# Fitting a nanobody to the archaeal protein MMINT_15080

How can a binder cover a cluster of aromatic rings while also satisfying the exposed backbone and charged loops beside them? That is the problem posed by this site on MMINT_15080, a UPF0179 protein from Archaea. Every structure and binding verdict here comes from computation, with no experiment behind it.

Target sequence: MVVVTLIGEDFAEVGKTFVFRGPITECRDCKLKGICFNLDAGCRYCVKEVRDVHHECRIHEGGVRAAEVEKLNINGAVPKKYALEGSTLSFNPTECSQIGCENYRLCHPTGVTKGMRFKIISADGELDCPAGQRMVKVILE

Starting nanobody: QLQLVESGGGLVQAGGSMRLSCAASRNFRIYITGWHRQAPGKQRELVAKIALDKTEYADSVKGRFTISRDNTKNTVYLQMNSLKVEDTAVYYCAAEMIIYDVEYWGQGTQVTVSS

Predicted starting complex, target first:
């Protein structure tokens, strides 16, 4: 499903992806916030089309531009024992002290918190885990 | 577009201290800001980040490095104490909007720790 929103001019480009993290208090007095914040917090979106509507913005240096965006599935990683395509799991982020790990965003997908439930629609490829854990790349729905 | 410029790098003896600065081209109060580093032959790794009232550090630098931010100067700092040769790297300033996960990066500053 496509949603019309306002996004920063800097990344208003077809094919660009982003995670919407939720509203901020700097925009509380902005008349446009209802359009900017009409997305689901924690979800990743892809820009499908850019519209010819532009507004100035105190947050985005180049202003905001109207765009049609579509919610994407989540790229993550789970322990191999849970990485079964077609199954449903309660996501439990791995405990890992290596915050500079190249796989960190897969093991701790932006917008996903402990206990959120997902269907595994794809499970393929073990990670190179520096901590030695058996982690598999997944696509979550 | 937000621009980030690092400064303060250079050569320092092991056990010494150094302070890195990252100047932003506009107010970044609503950004998650942090430092990453890349040692020769290694992948870039997160060192520290600061957002609103929370800080986070890599285990390898906990207790030795302190990240701070001065919103009146649009500057984020990395205070590095008790430096080790293993801390030798190019240090990059990064900023990410709280609203989105869109990232901006500086050009990097070299830190070299000699024994």
């Amino acid at each position: 499903m496509v949603v019309v929103t306002l996004i920063g001019e800097d990344f208003a480009e077809v094919g660009k992806t982003f995670v919407f993290r939720g509203p901020i208090t700097e925009c509380r007095d902005c008349k446009l916030k209802g359009i900017c914040f009409n997305l689901d917090a924690g979800c990743r979106y892809c820009v499908k089309e850019v519209r010819d509507v532009h507004h100035e913005c105190r947050i985005h240096e180049g202003g905001v531009r109207a765009a049609e965006v579509e919610k994407l599935n989540i790229n993550g990683a789970v322990p191999k024992k849970y990485a079964l395509e077609g199954s449903t799991l309660s996501f439990n982020p791995t405990e890992c002290s290596q915050i500079g790990c190249e796989n960190y965003r897969l093991c701790h997908p932006t917008g996903v918190t402990k206990g959120m439930r997902f269907k595994i629609i794809s499970a393929d490829g073990e990670l190179d885990c520096p901590a030695g854990q058996r982690m598999v790349k997944v696509i979550l729905e | 577009q937000l621009q980030l410029v690092e400064s303060g790098g250079g050569l320092v003896q092991a056990g010494g201290s150094m302070r890195l600065s990252c100047a932003a081209s506009r107010n970044f109060r609503i950004y998650i800001t942090g430092w990453h580093r890349q040692a020769p032959g290694k992948q870039r790794e997160l060192v520290a980040k600061i957002a609103l009232d929370k800080t986070e550090y890599a285990d390898s630098v906990k207790g030795r490095f302190t990240i701070s931010r001065d919103n009146t100067k649009n500057t984020v700092y990395l205070q590095m104490n008790s430096l080790k040769v293993e801390d030798t790297a190019v240090y990059y300033c990064a900023a990410e909007m709280i609203i989105y996960d869109v990232e901006y990066w500086g050009q990097g500053t070299q830190v070299t720790v000699s024994s």

Numbering runs sequentially along each chain, without an antibody scheme. The nanobody's third binding loop, CDR3, makes most of the starting contacts, pairing with the backbone of target V19 and R21 and covering nearby phenylalanines. A script picks the edits, and each variant is compared with its parent, the best design so far.

## Y100M

Q: Does Y100M raise binding?

A: No, predicted binding falls. Binder Y100 nestles against target F11, F18, F20 and H60, whereas the variant cannot be placed reliably. Flexible methionine probably fills this aromatic pocket less well than a flat ring.

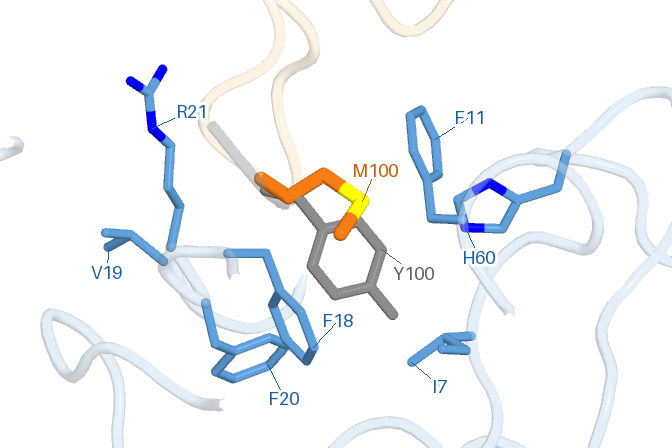
Y100M, with the old side chain gray, the new one orange and target residues, including F11, F18 and H60, blue. Dashes in these pictures mark polar contacts in a single prediction; the description keeps to bonds found in a majority of the models.

## D101E

Q: How does D101E alter recognition of the target?

A: Modelled recognition worsens. Binder D101 hydrogen-bonds to the backbone of target V19 and forms a salt bridge with target R44. Glutamate keeps the charge, so its extra length may be the trouble, though its contacts are uncertain.

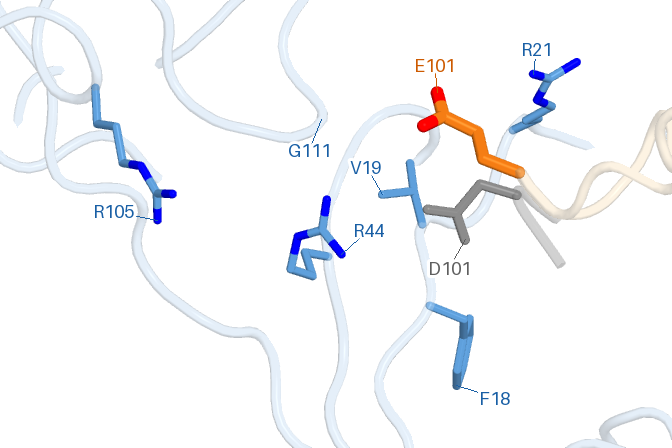
D101E beside target F18, V19 and R44.

## Y100F/D101E

Q: Briefly, what does Y100F/D101E do to binding?

A: It greatly impairs predicted binding, and no dependable arrangement emerges. The drop exceeds that of D101E alone, suggesting that the tyrosine's hydroxyl matters too.

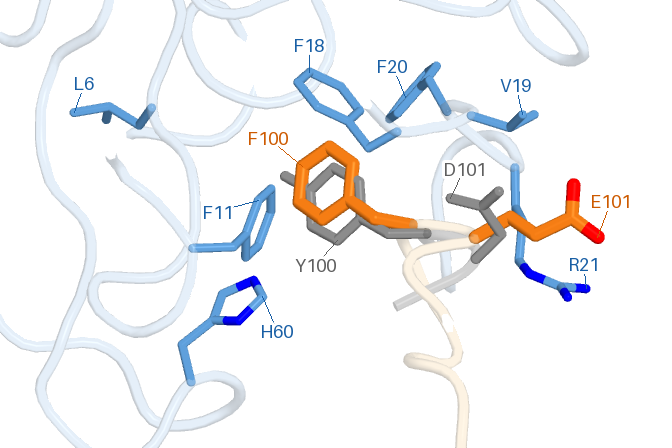
Y100F/D101E near target F11, F18 and V19.

## R29M/Y100R/D101N

Q: Would R29M/Y100R/D101N be preferred over the parent?

A: No, the parent is predicted to bind far better. Binder R29 has no lasting contact to lose, but the other edits bring a charge to the aromatic pocket and remove the one paired with target R44. Either could explain the variant's uncertain placement.

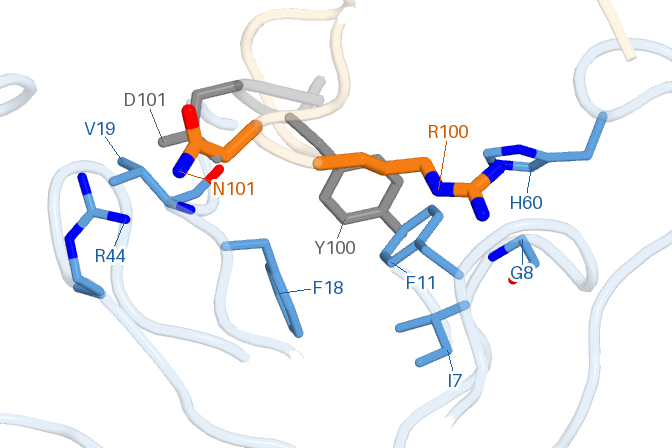
Y100R/D101N laid onto the parent's pose, near target F11, F18 and R44.

## I30G/M97H/I98L

Q: What consequence does I30G/M97H/I98L have for binding?

A: Predicted binding becomes much stronger, and this variant is the new parent. Binder I30 rests against target I59, whereas G30 hydrogen-bonds to it backbone to backbone, perhaps because losing the side chain allows a closer approach. Binder H97 keeps the backbone bond to target R21 and trades contact with target H60 for F11. Position 98 remains marginal.

The nanobody also shifts: its R29 reaches target R58 and E61, and its L52 meets target E26, while its Y100 and D101 give up some contacts. No single edit can claim the gain.

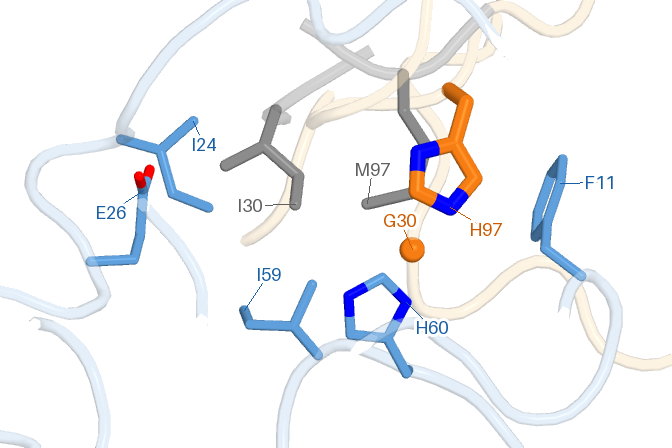
I30G/M97H with target F11, I59 and H60.

## N27S/G30R/D101Q

Q: How does N27S/G30R/D101Q bind compared with the parent?

A: Far more weakly, by prediction, and without a settled pose. In the parent, N27 touches target E61 and D101 now pairs with target R21. Glutamine removes that charge pairing, and arginine may crowd the backbone bond between binder position 30 and target I59.

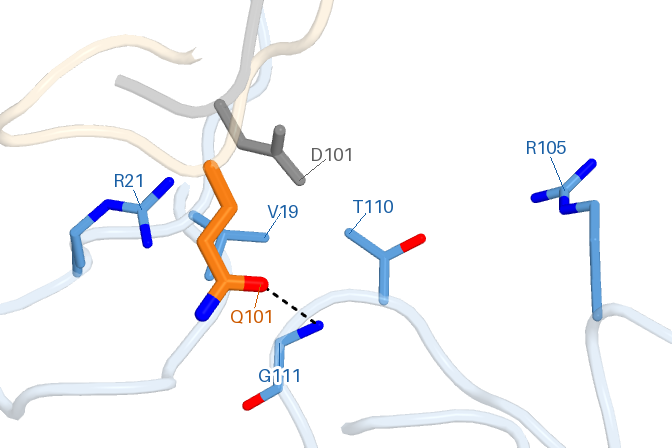
D101Q near target V19 and R21.

## E96Y/H97M/I99L

Q: Does E96Y/H97M/I99L strengthen binding?

A: No, computed binding drops sharply, leaving the new contacts unclear. Tyrosine cannot reproduce binder E96's salt bridge to target R21, and leucine reshapes a side chain seated among target F20, I24, F37 and H60. Restoring methionine at 97 may contribute as well.

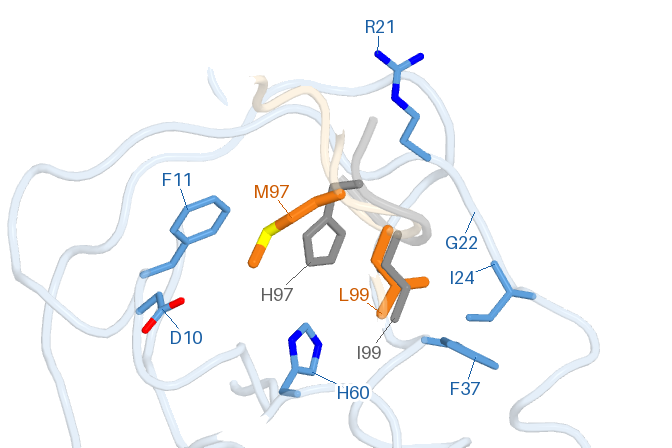
H97M/I99L with target F11, I24, F37 and H60.

## H97K

Q: How does H97K change recognition?

A: Predicted recognition becomes much worse, with no trustworthy pose. Binder H97 lies against target F11, and a flexible, charged lysine is plausibly a poor neighbour for that ring.

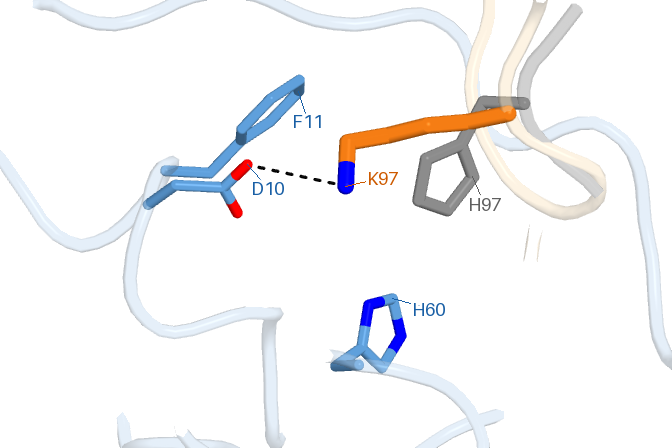
H97K beside target D10, F11 and H60.

## Y100F

Q: In short, how does Y100F affect binding?

A: It severely impairs modelled binding. In this parent, the Y100 side chain hydrogen-bonds to the backbone of target G8. Phenylalanine lacks only the hydroxyl, yet the variant has no clear placement, which suggests that this bond helps anchor the loop.

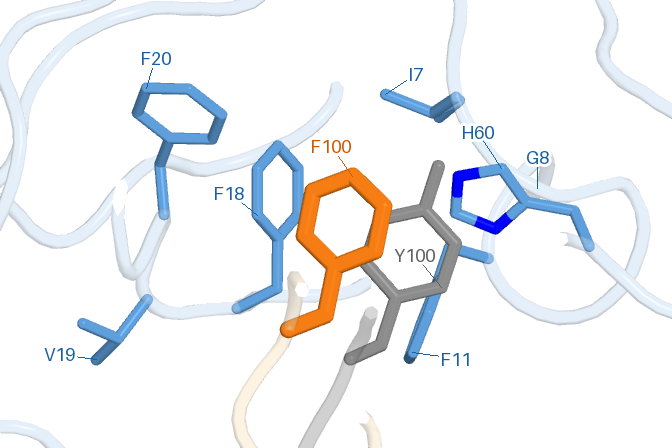
Y100F among target G8, F11, F18 and H60.

## L52K/E96Y/Y100M

Q: Is L52K/E96Y/Y100M preferable to the parent?

A: No, the parent is expected to bind far better. Lysine might complement target E26, but the accompanying edits remove the groups that bond to target R21 and G8. With the pose unresolved, lysine's own effect stays hidden.

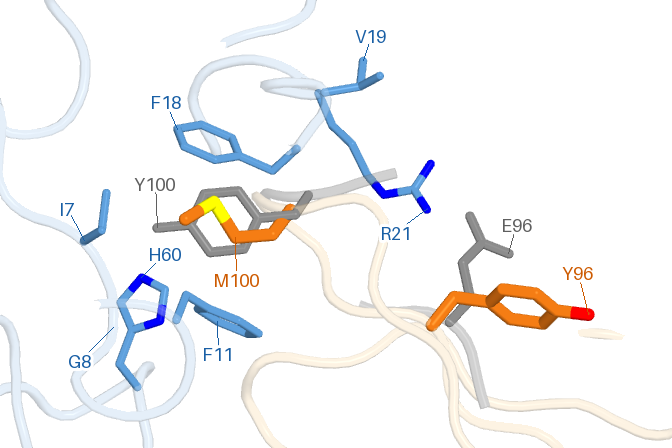
E96Y/Y100M near target G8, F11 and R21.

## L52V

Q: What does L52V mean for binding?

A: Predicted binding weakens. Valine still touches target E26, as leucine does, but binder R29 loses its salt bridge to target E61, and binder I99 loses contact with target F37 and H60. The shorter side chain may subtly reseat the nanobody.

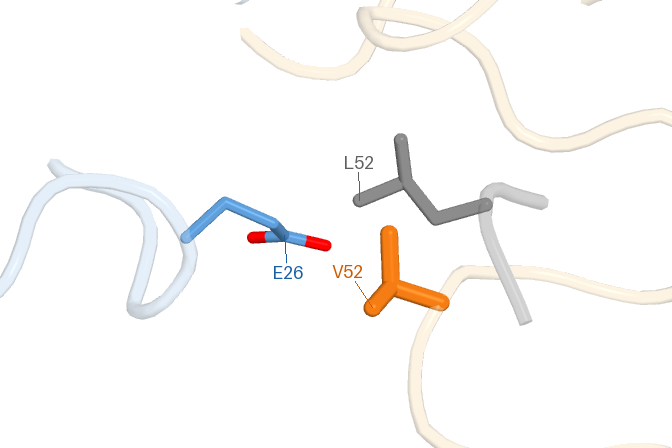
L52V beside target E26.

## Y100E

Q: How does Y100E compare with the parent?

A: It is predicted to bind far more weakly and finds no convincing pose. Glutamate gives up the ring that meets target F11, F18 and H60, and burying its charge there is probably costly.

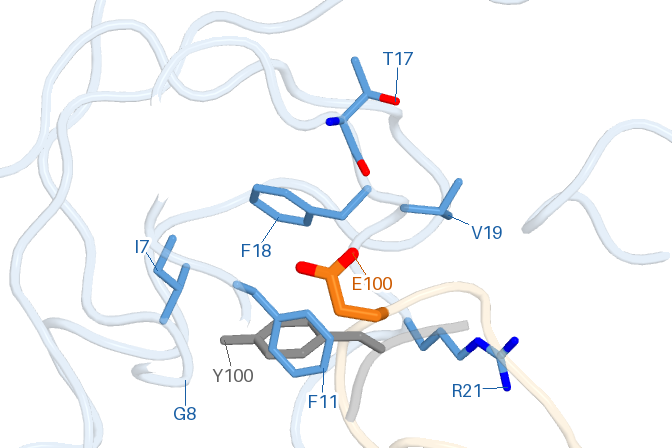
Y100E near target G8, F11 and F18.

## A51R

Q: Does A51R raise binding?

A: It does in the model, and the variant becomes the parent. Binder A51, in CDR2, makes no consistent contact, while arginine reaches target E26 and forms a salt bridge. The likely benefit is a new charge pair from a previously idle position.

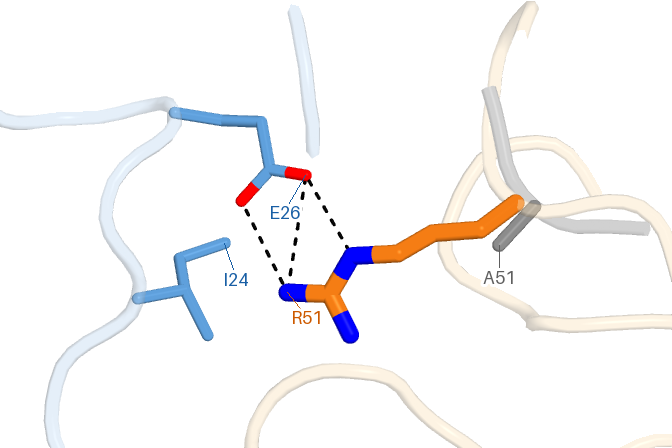
A51R with target I24 and E26.

## N27H/R51Y/Y100V

Q: How does N27H/R51Y/Y100V alter recognition?

A: Computed recognition worsens greatly. Binder H27 still touches target E61, but Y51 only grazes target E26, so the salt bridge disappears. Binder V100 retains target F11 and F18 while losing H60 and the bond to G8. Losses at both positions probably contribute.

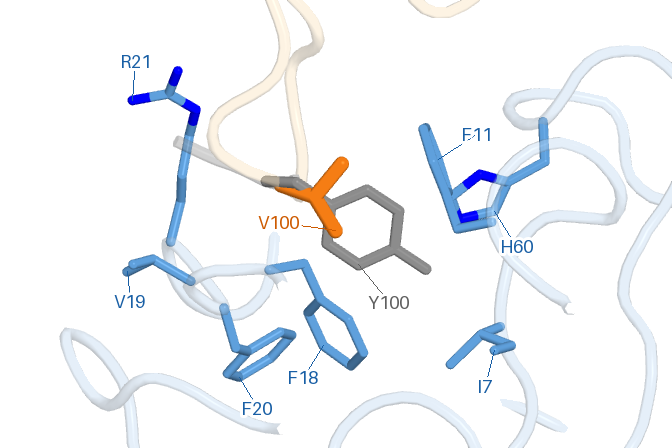
Y100V among target F11, F18 and H60.

## F28L/N-for-L at 52

Q: Briefly, what does F28L/L52N do to binding?

A: It improves predicted binding, and both edits pass to the new parent. Binder L52 only leans on target E26 and I59, whereas N52 hydrogen-bonds to that glutamate, plausibly a better match for an acid. Binder N27 gains a backbone bond to target E61 and binder L98 reaches target E26, although binder R29 loses its polar contacts. Position 28 has no stable target contact either way, but an indirect effect remains possible.

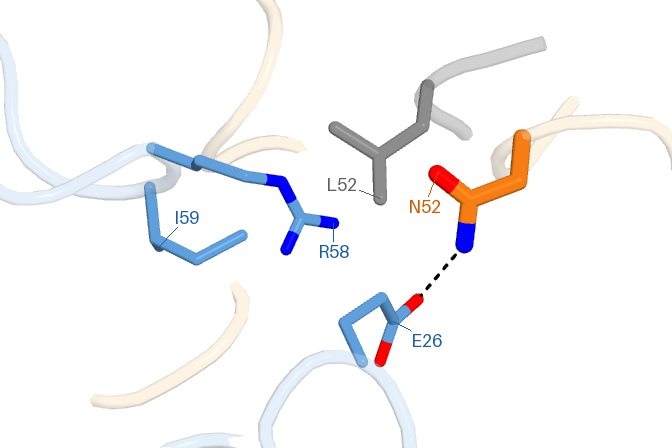
L52N with target E26, R58 and I59.

## Y100F/V102L

Q: Would Y100F/V102L be chosen over the parent?

A: No, the parent's predicted binding is far better. Binder F100 adds packing with target I7 and F20 but cannot bond to target G8, and binder D101 loses its salt bridge to target R21. Position 102 touches target F11 either way. Extra nonpolar contact apparently does not repay the lost polar bonds.

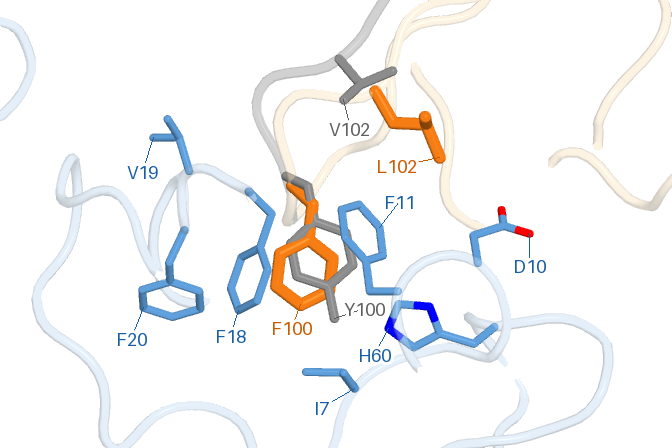
Y100F/V102L among target I7, F11, F18 and F20.

## R29Q/N52R/I99Y

Q: What consequence does R29Q/N52R/I99Y have for binding?

A: Modelled binding becomes much weaker. Binder position 29 stays peripheral, and R52 loses the hydrogen bond to target E26 despite its complementary charge. Binder Y99 keeps isoleucine's contacts and adds target C27 and I59, but may be too bulky or polar for that pocket.

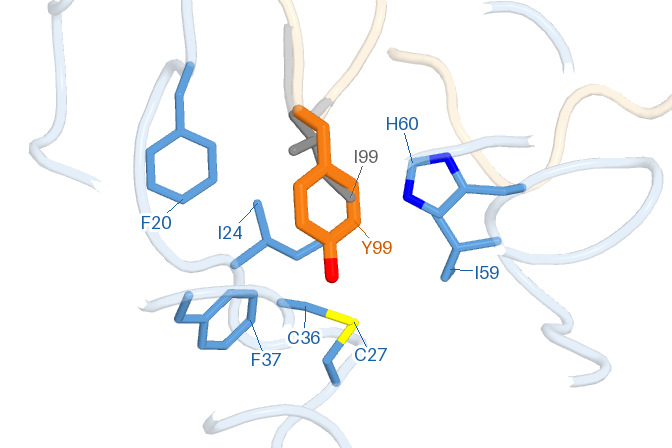
I99Y among target F20, I24, C27, F37 and I59.

## H97F/L98I/I99L

Q: How does H97F/L98I/I99L bind relative to the parent?

A: More weakly, according to the prediction. Binder F97 gains target I59 and H60, but I98 loses target E26 and L99 loses target F20. Binder D101 also switches its salt bridge from target R21 to R44. Side-chain branching may matter here, though the edits cannot be separated.

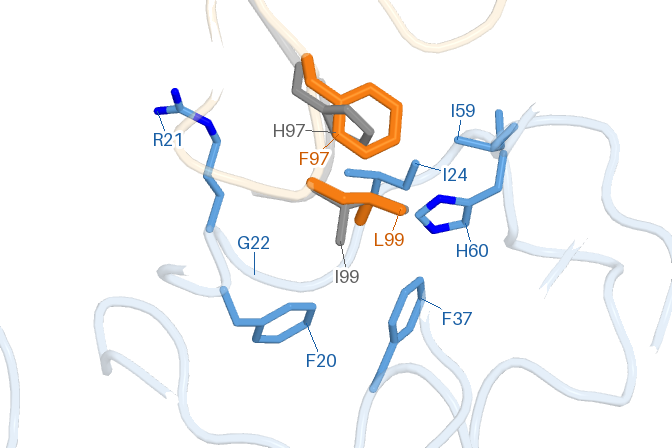
H97F/I99L with target F20, I24, I59 and H60.

## The final design

The best design overall is the F28L/L52N variant, which carries F28L/I30G/A51R/L52N/M97H/I98L and is predicted to bind far better than the starting nanobody, with a confidently modelled interface.

Final sequence: QLQLVESGGGLVQAGGSMRLSCAASRNLRGYITGWHRQAPGKQRELVAKIRNDKTEYADSVKGRFTISRDNTKNTVYLQMNSLKVEDTAVYYCAAEHLIYDVEYWGQGTQVTVSS

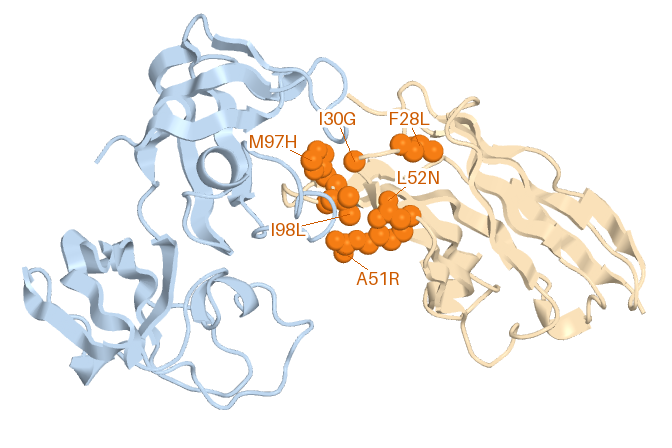
The final complex, with the target pale blue, the binder pale orange and side chains that differ from the start as orange spheres.

## What this target wants

The predictions favor a CDR3 that bonds to the backbone of target V19 and R21 while filling the neighbouring pockets. Binder position 100 wants tyrosine, with its ring against target F11, F18 and H60 and its hydroxyl on target G8. Isoleucine at 99 fits among target F20, I24, F37 and H60, though its replacements appear only alongside other edits. Binder E96 and D101 supply acids for target R21, and histidine is preferred to lysine at 97.

Around that core, the models favor arginine at binder position 51 and asparagine at 52 as partners for target E26. In CDR1, binder R26 pairs with target D10 and binder N27 bonds to target E61, while glycine at 30 belongs to the set of edits with the largest predicted gain.

The predictions argue against replacing binder Y100, even with phenylalanine, and against lengthening D101. More tentatively, they discourage removing either acid at 96 and 101, or adding bulk at 30 or 99.